# Side-chain swaps in a nanobody against the molecular chaperone Tir

The site on the molecular chaperone Tir from Verrucomicrobiota posed a mixed chemical problem. Its strands presented aliphatic side chains, while neighboring loops and helices carried acidic and small polar groups. A binder had to cover nonpolar surface without leaving nearby charges stripped of water and unpaired.

Target sequence, possibly a single domain: METLKQYLATLKNTLGLDKLELNDDNQTYLLFDDIILVQITYKDDDSVELLAKLGVVDADNEALYQRIMEANLFWNGTEGAILSMDPVSQSIELVRRELMPDIPDYKFFEKRIESFVNVAEHWIKTIAEESGSEANAAVGMQI

Starting nanobody (VHH, 113 residues): DVQLVESGGGLVQPGGSLRLSCAASESIVRYNPIAWYRQGPGEQRELVAVIFFGDITVYADSVKGRFTISRDNAKNMVYLLMSNLRPEDTAVYYCNRGRNEPWGQGTQVTVSS

This is the structural model for those sequences.
């Protein structure tokens, strides 16, 4: 827990935030680009969990669920995280859990956060586009 | 093409309340985070509140405890309930799905004594 607190203090300064501290539930939150919320939780087994909610997927959207399943294979679409569904909310969530000893210094921690946010951003966009929102898709490039 | 339309602004006295509405032209409130922003006179547009999936909410420090964001997926609506309003809350308020989306006209809130 002390190592995670030190990493969060350094990350606070790197991001220019006034505050980044674990609450009474051993959780804290980061907001990227106004719409990417990352929950960070310290666990009793000396692990850290990253969680982001990516979007709601309708139960009959078989193609999107297939893409999600394929992305988890060998972490090819998740960079070491896992895509899962919360059955209560039907929200797809990105989760990554690591033991604190497997994060040897702040540079590794920062890279984990960066990787997680990038994957979350990609999947938020993919889910929104394939769930019936395609605003500004034509402004993007046809490559 | 999706449009978000802001309404419910007006003139209020300090300590008063208003509820702003964000109406979507399509069924997008269920599938997207929706944010409220504001821009005061001579200021840059700033984030006020965001509502995420599972009704998780985030607020700017300046409005915590006074403003409440909520949504109604069936009506394709997001609301901002503003309480205990202060003169510094005077601004044009906008809702959007993120900073790269087109902005609506906004709704003016004026807090004056």
């Amino acid at each position: 827990m002390e190592t995670l607190k030190q990493y969060l203090a350094t990350l606070k300064n790197t991001l220019g935030l006034d505050k980044l501290e674990l609450n009474d539930d051993n959780q804290t939150y980061l907001l990227f680009d106004d719409i990417i919320l990352v929950q960070i939780t310290y666990k009793d087994d000396d692990s850290v969990e990253l969680l982001a909610k990516l979007g709601v997927v309708d139960a009959d959207n078989e193609a999107l669920y297939q893409r999600i399943m394929e992305a988890n294979l060998f972490w090819n679409g998740t960079e070491g995280a896992i895509l899962s569904m919360d059955p209560v909310s039907q929200s797809i969530e990105l989760v990554r859990r690591e033991l604190m000893p497997d994060i040897p210094d702040y540079k590794f921690f920062e890279k984990r956060i960066e990787s997680f946010v990038n994957v979350a951003e990609h999947w938020i966009k993919t889910i929104a586009e394939e769930s019936g929102s395609e605003a500004n898709a034509a402004v993007g490039m046809q490559i | 093409d999706v449009q978000l339309v802001e309404s419910g602004g007006g003139l209020v006295q300090p300590g008063g309340s208003l509820r702003l509405s964000c109406a979507a032209s399509e069924s997008i409130v269920r599938y997207n985070p929706i944010a409220w922003y504001r821009q005061g006179p001579g200021e840059q547009r700033e984030l006020v509140a965001v509502i995420f999936f599972g009704d998780i909410t985030v607020y700017a420090d300046s409005v915590k405890g006074r403003f409440t964001i909520s949504r109604d997926n069936a009506k394709n609506m997001v609301y901002l309930l503003m309480s205990n309003l202060r003169p510094e809350d005077t601004a044009v308020y906008y809702c959007n799905r993120g900073r790269n989306e087109p902005w609506g006209q906004g709704t003016q809130v004026t807090v004056s004594s």

All structures and binding outcomes came from computation, and none was measured. Numbering runs sequentially along each chain and follows no antibody scheme. Each candidate was built on, and compared with, the best design to that point, called the parent. All swaps were in the binder.

Initially, binder CDR1 met the loop at target D58, and CDR2 lay against the strands bearing target L31, I35, L37 and K53 to V56. Framework Y37 and L47 contacted target D34.

## 1. R30->K/V58->I

In CDR1, R30 formed a salt bridge with target D58 and a hydrogen bond to target Q90. In CDR2, V58 rested on target L37. With R30->K/V58->I, the binder was expected to bind more tightly, and this candidate became the parent.

K30 kept the salt bridge but lost the hydrogen bond, I58 stayed on target L37, and binder Y31 gained contact with target G132. Isoleucine's extra carbon may have filled the nonpolar contact better, although neither swap was tested alone.

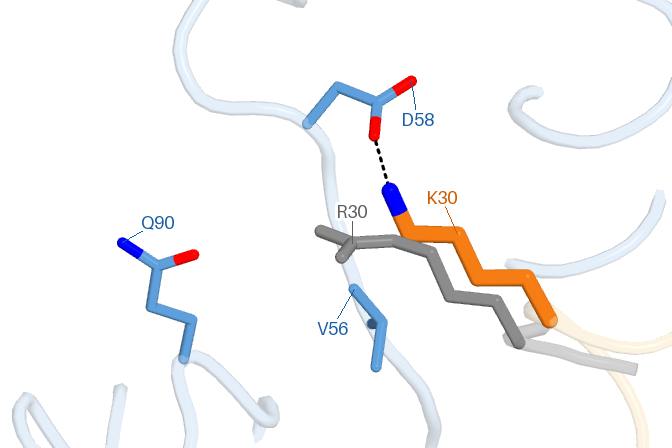
R30->K near target V56, D58 and Q90, with the old side chain gray, the new one orange and target residues blue. Here and below, any dashes link polar atoms that lie close in one sampled model; some don't hold up in repeat predictions, and the text doesn't count them.

## 2. Y31->K/F53->R/R99->K

Y31 in CDR1 hydrogen-bonded to target D58 and touched target V56, S131 and G132. F53 in CDR2 lay along target K53, L54 and G55, and R99 in CDR3 paired with target D34. In the presence of these swaps, predicted binding appeared greatly diminished.

No reliable pose emerged. Losing both aromatic rings probably removed useful packing, and the new arginine may have been repelled by target K53.

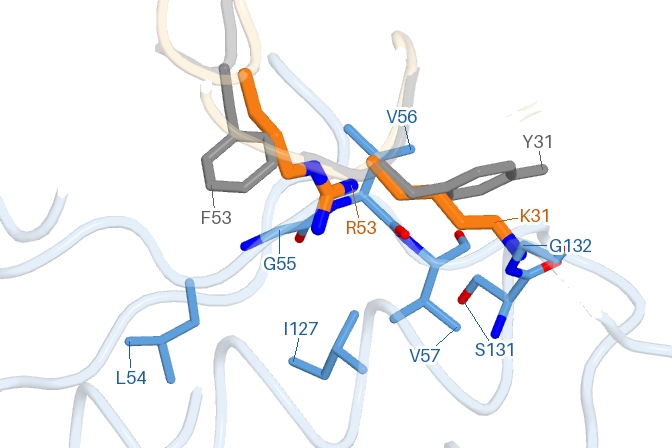
F53->R and Y31->K overlaid on the parent's pose, near target L54, G55, V56 and S131.

## 3. F52->K/I56->W

Within CDR2, F52 covered target L31, I35 and L37, while I56 leaned on target K53. Applied to the parent, F52->K/I56->W was predicted to disfavor binding strongly.

The complex could not be modelled with confidence. Burying a lysine charge against aliphatic side chains would be costly, and tryptophan may have been too bulky for its place.

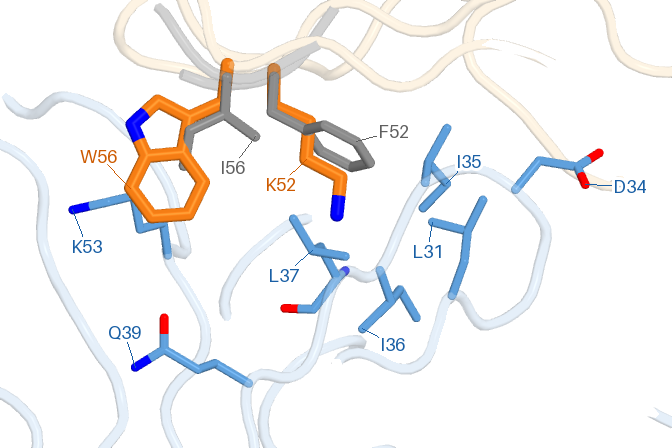
F52->K and I56->W overlaid on the parent's pose, near target L31, I35, L37 and K53.

## 4. N32->R/I58->E

N32 in CDR1 only grazed target A128, and binder I58 sat against target L37. The N32->R/I58->E variant was predicted to show far weaker binding than the parent.

Its placement on the target was uncertain. A carboxylate is a poor partner for leucine, though the long arginine could also have crowded CDR1.

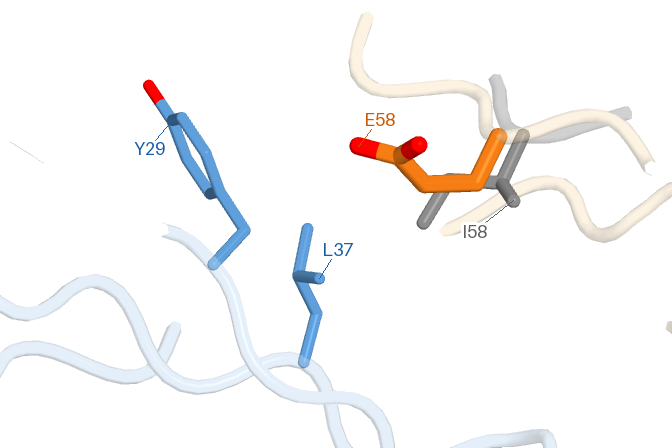
I58->E beside target Y29 and L37.

## 5. I58->Y/R97->E

Binder I58 contacted target L37, while R97 in CDR3 brushed target I35. With I58->Y/R97->E, the binder was expected to bind much less tightly.

No dependable pose was found. Tyrosine may have overfilled a space suited to isoleucine, and the charge reversal brought an acid toward an already acidic site.

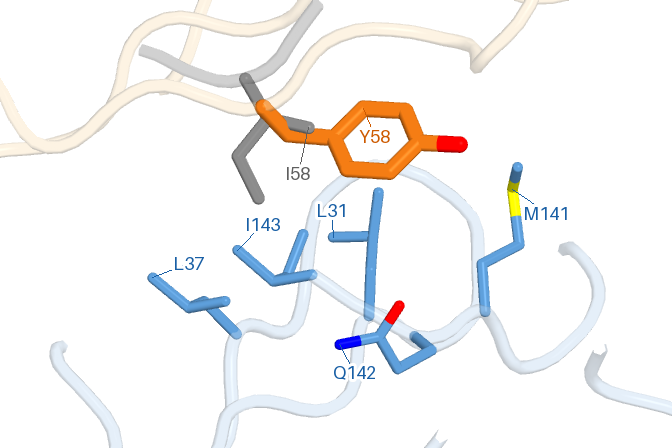
I58->Y among target L31, L37 and M141 to I143.

## 6. F52->D/R99->S

Binder F52 covered the aliphatic patch of target L31, I35 and L37, and binder R99 formed a salt bridge with target D34. In the presence of F52->D/R99->S, modelled binding appeared sharply diminished.

The binding geometry was unresolved. Aspartate could not supply nonpolar cover, and serine could not supply a countercharge. With candidate 3, this suggested that the patch disfavored charge of either sign.

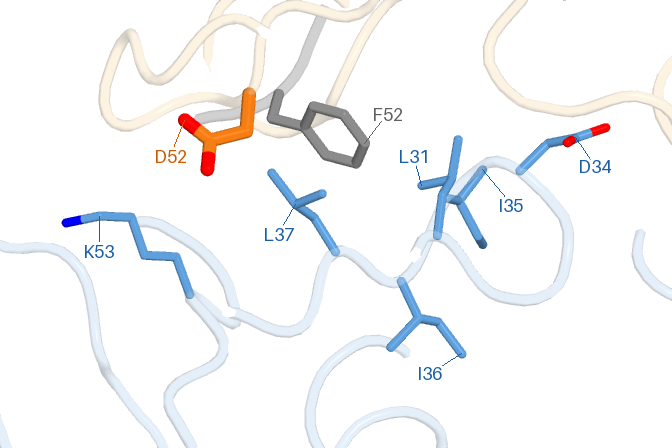
F52->D near target L31, D34, I35 and L37.

## 7. K30->V/P33->L/F53->Y

In CDR1, K30 paired with target D58 and P33 rested on target I35. Binder F53 lined target K53 to G55. Applied to the parent, these swaps were predicted to disfavor binding heavily.

No convincing complex resulted. Valine could not keep the salt bridge, leucine may have loosened a loop shaped by proline, and tyrosine added a hydroxyl needing a partner. Their contributions could not be separated.

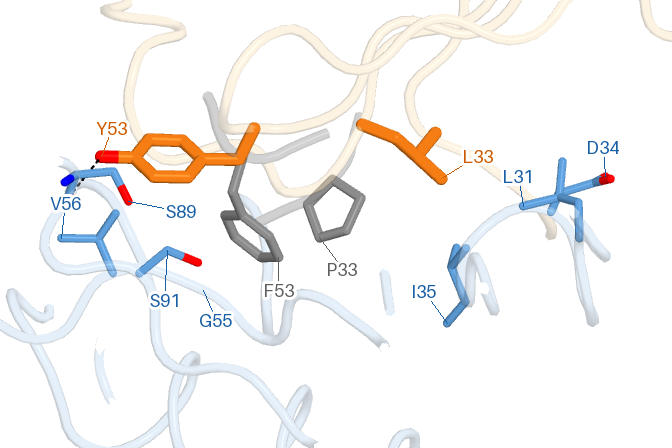
F53->Y and P33->L near target I35, G55, V56 and S91.

## 8. Y31->K/I58->V/R99->Y

Binder Y31 hydrogen-bonded to target D58 and lay against target V56, S131 and G132. Binder I58 touched target L37, and R99 paired with target D34. The Y31->K/I58->V/R99->Y variant was expected to show much weaker binding than the parent.

The pose was not reliably defined. Valine had been accommodated in the starting design, so the lost ring at binder position 31 and the lost charge at 99 were likelier causes.

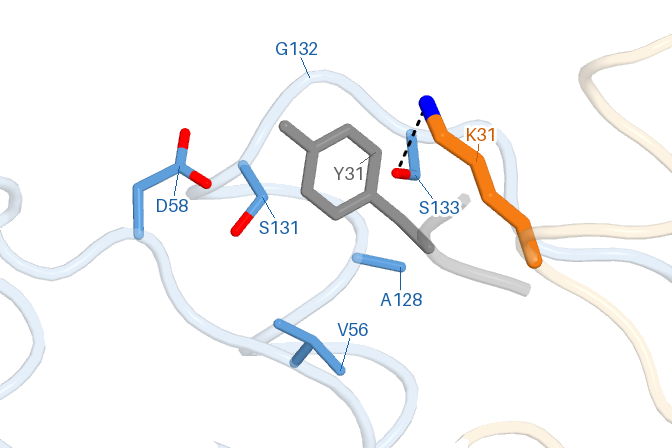
Y31->K near target V56, D58, S131 and G132.

## 9. Y31->H/F52->L/I56->V

Binder Y31 lay between target D58 and the S131 loop, F52 covered the aliphatic patch, and I56 touched target K53. With Y31->H/F52->L/I56->V, the binder was expected to bind more tightly, and the candidate became the parent.

H31 hydrogen-bonded to the backbone of target V56 and contacted target A128 and S131. L52 still covered target L31, I35 and L37, while binder V56 only skimmed target L37. Binder F53 reached target I124, and I58 moved from target L37 to L31. Smaller side chains of similar character may have let the loops settle more closely.

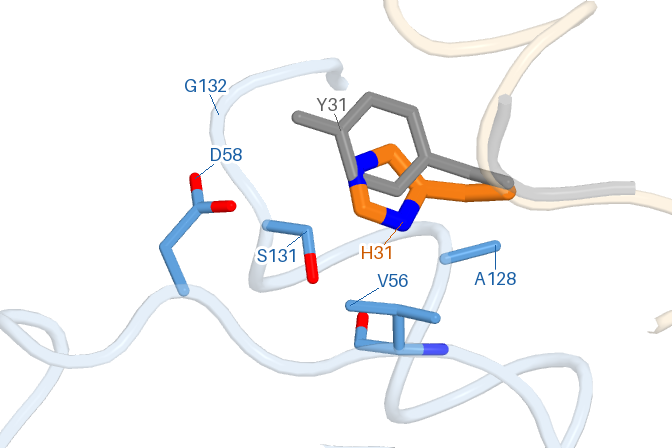
Y31->H near target V56, D58, A128 and S131.

## 10. S27->Q/P33->T/I58->V

S27 in CDR1 lightly touched target G132 and S133. Binder P33 rested on target I35, and I58 on target L31. In the presence of S27->Q/P33->T/I58->V, predicted binding appeared diminished.

Q27 made no lasting contact, while T33 and V58 kept their predecessors' partners. The pose shifted, and binder R99 came against target D34, but H31, L52 and F53 lost target A128, I35 and I124, respectively. Removing the proline or shortening the isoleucine may have unsettled packing across the interface.

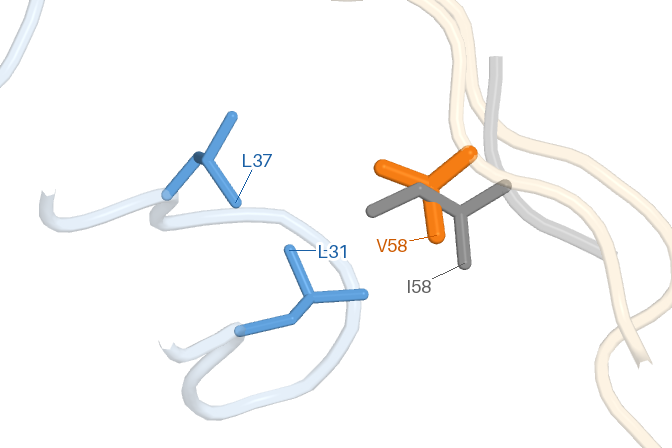
I58->V beside target L31 and L37.

## 11. S27->D/H31->Y

Binder S27 grazed target G132 and S133. Binder H31 hydrogen-bonded to the backbone of target V56 and touched target A128 and S131. Applied to the parent, S27->D/H31->Y was predicted to favor binding, and both swaps were carried forward.

D27 made a backbone hydrogen bond to target S133, which binder E26 now also contacted. Y31 regained its hydrogen bond to target D58 and lay against target D58, S131 and G132. CDR1 thus seemed better anchored, although the contact at position 27 did not establish a need for the carboxylate itself.

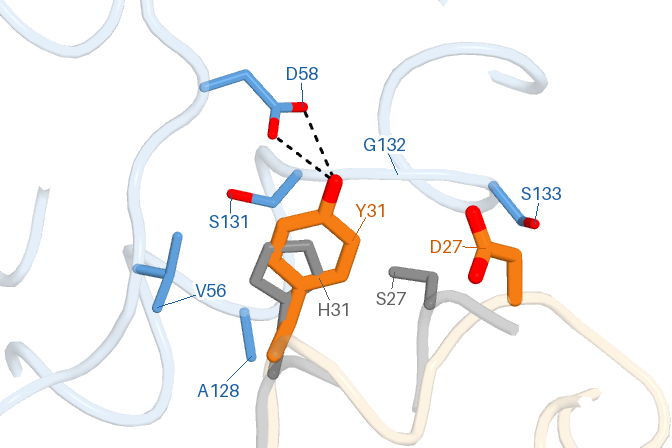
H31->Y and S27->D near target D58, S131, G132 and S133.

## 12. Y31->K/F53->W/G54->P

Binder Y31 engaged target D58, S131 and G132, and F53 contacted target K53 to G55 and I124. G54 in CDR2 had no persistent partner. The Y31->K/F53->W/G54->P variant was predicted to show far weaker binding than the parent.

No trustworthy pose was obtained. Lysine again removed the ring at binder position 31, tryptophan may have been too large, and proline could have distorted the CDR2 turn.

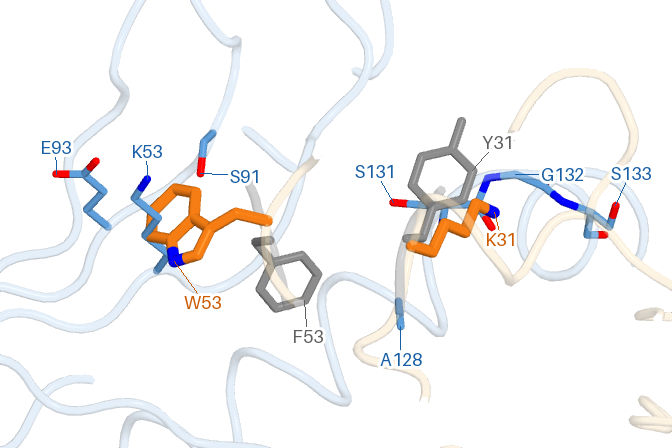
F53->W and Y31->K overlaid on the parent's pose, near target K53, S91, S131 and G132.

## 13. P33->D/I58->F/R99->G

Binder P33 touched target I35, I58 now spanned target L31 and L37, and R99 paired with target D34. With P33->D/I58->F/R99->G, the binder was expected to bind much less tightly.

Its orientation remained uncertain. The swaps put an acid beside a nonpolar residue and removed a salt bridge. Phenylalanine, like tyrosine in candidate 5, may also have been too bulky at binder position 58.

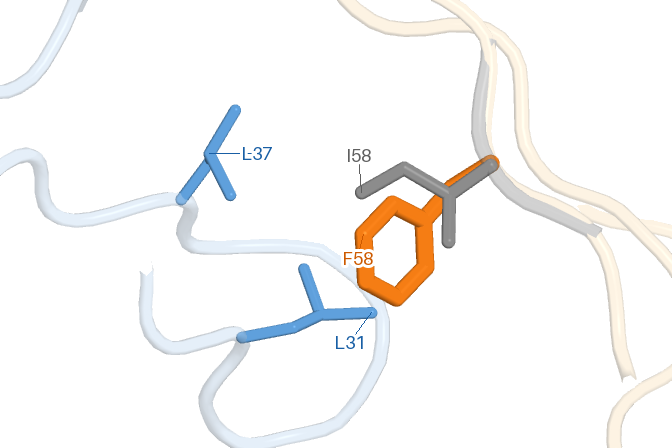
I58->F overlaid on the parent's pose, beside target L31 and L37.

## 14. D27->L/L52->S

Binder D27 made a backbone hydrogen bond to target S133, and L52 lay on target I35 and L37. In the presence of D27->L/L52->S, modelled binding appeared greatly diminished.

L27 had no stable contact, binder E26 left target S133, and S52 only just reached target I35. Binder V56 gained contact with target K53. That gain probably could not offset a loosened CDR1 and an uncovered aliphatic patch.

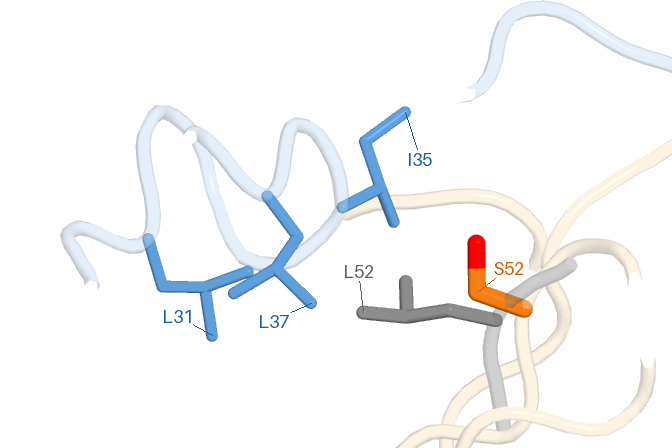
L52->S near target L31, I35 and L37.

## 15. N32->I/V56->M

Binder N32 and V56 made only glancing contact with target A128 and L37, respectively. Applied to the parent, N32->I/V56->M was predicted to disfavor binding strongly.

I32 still grazed target A128, and M56 packed more fully against target L37. These contacts did not explain the outcome. An effect on loop conformation was possible, but was not demonstrated.

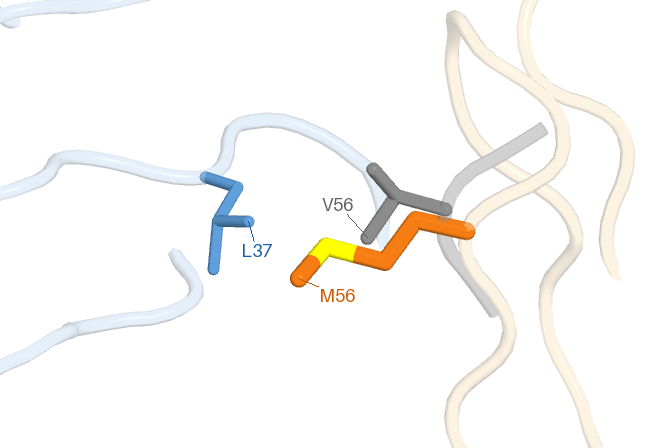
V56->M beside target L37.

## 16. K30->Q/P33->L

Binder K30 formed a salt bridge with target D58, and P33 sat on target I35. The K30->Q/P33->L variant was expected to show much weaker binding than the parent.

No well-supported complex emerged. As in candidate 7, loss of the positive charge coincided with leucine replacing proline, so either a missing ion pair or an altered CDR1 could have been responsible.

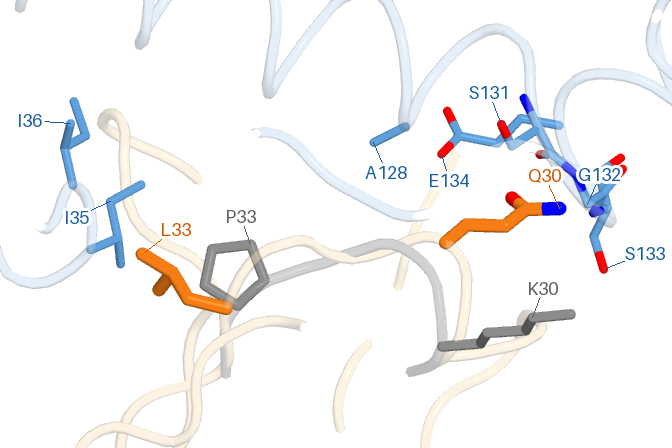
P33->L and K30->Q overlaid on the parent's pose, near target I35, A128 and S131 to E134.

## 17. R97->P/G98->K

In CDR3, R97 now formed a salt bridge with target E134, and G98 brushed target I35. With R97->P/G98->K, the binder was expected to bind far less tightly.

P97 made no sustained contact, while K98 lay against target I35. The pose shifted, and binder E26 lost target S133. Besides removing the salt bridge, introducing proline and replacing glycine probably restricted the backbone of this short loop.

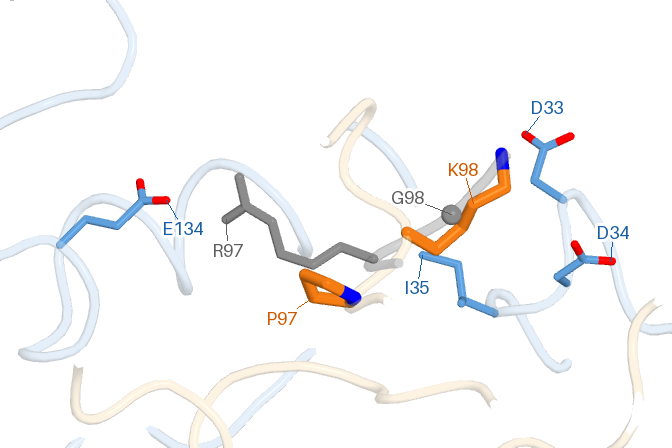
G98->K and R97->P near target D33, D34, I35 and E134.

## The resulting design and the preferences of the site

Candidate 11 was the best overall, with a confidently modelled interface and predicted binding far stronger than that of the starting design. Its net swaps were S27->D/R30->K/F52->L/I56->V/V58->I.

Final sequence: DVQLVESGGGLVQPGGSLRLSCAASEDIVKYNPIAWYRQGPGEQRELVAVILFGDVTIYADSVKGRFTISRDNAKNMVYLLMSNLRPEDTAVYYCNRGRNEPWGQGTQVTVSS

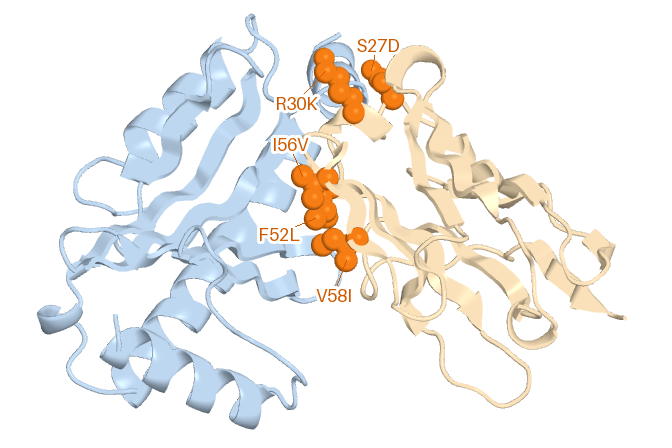
The final complex, with the target pale blue, the binder pale orange and side chains that differ from the start shown as orange spheres.

The predictions favored a compact nonpolar center. Binder P33, L52 and I58 covered target L31, I35 and L37, while binder F53 spanned target K53 to G55 and I124. Around this center, the favored design paired binder K30, R97 and R99 with target D58, E134 and D34, respectively. Binder Y31 supplied a ring and a hydrogen bond at target D58, and histidine was also accommodated there. Binder E26 and D27 engaged target S133. In the framework, V2 contacted target E134, and Y37 and L47 contacted target D34, though none of these was varied.

Because swaps were always combined, the preferences at single positions remained inferences. The predictions disfavored candidates with charged or small polar residues at binder position 52, an acid or aromatic ring at 58, lysine at 31, or larger side chains at 32, 53 or 56. They favored keeping proline at 33 and positive charge at 30, 97 and 99, around closely fitted nonpolar side chains.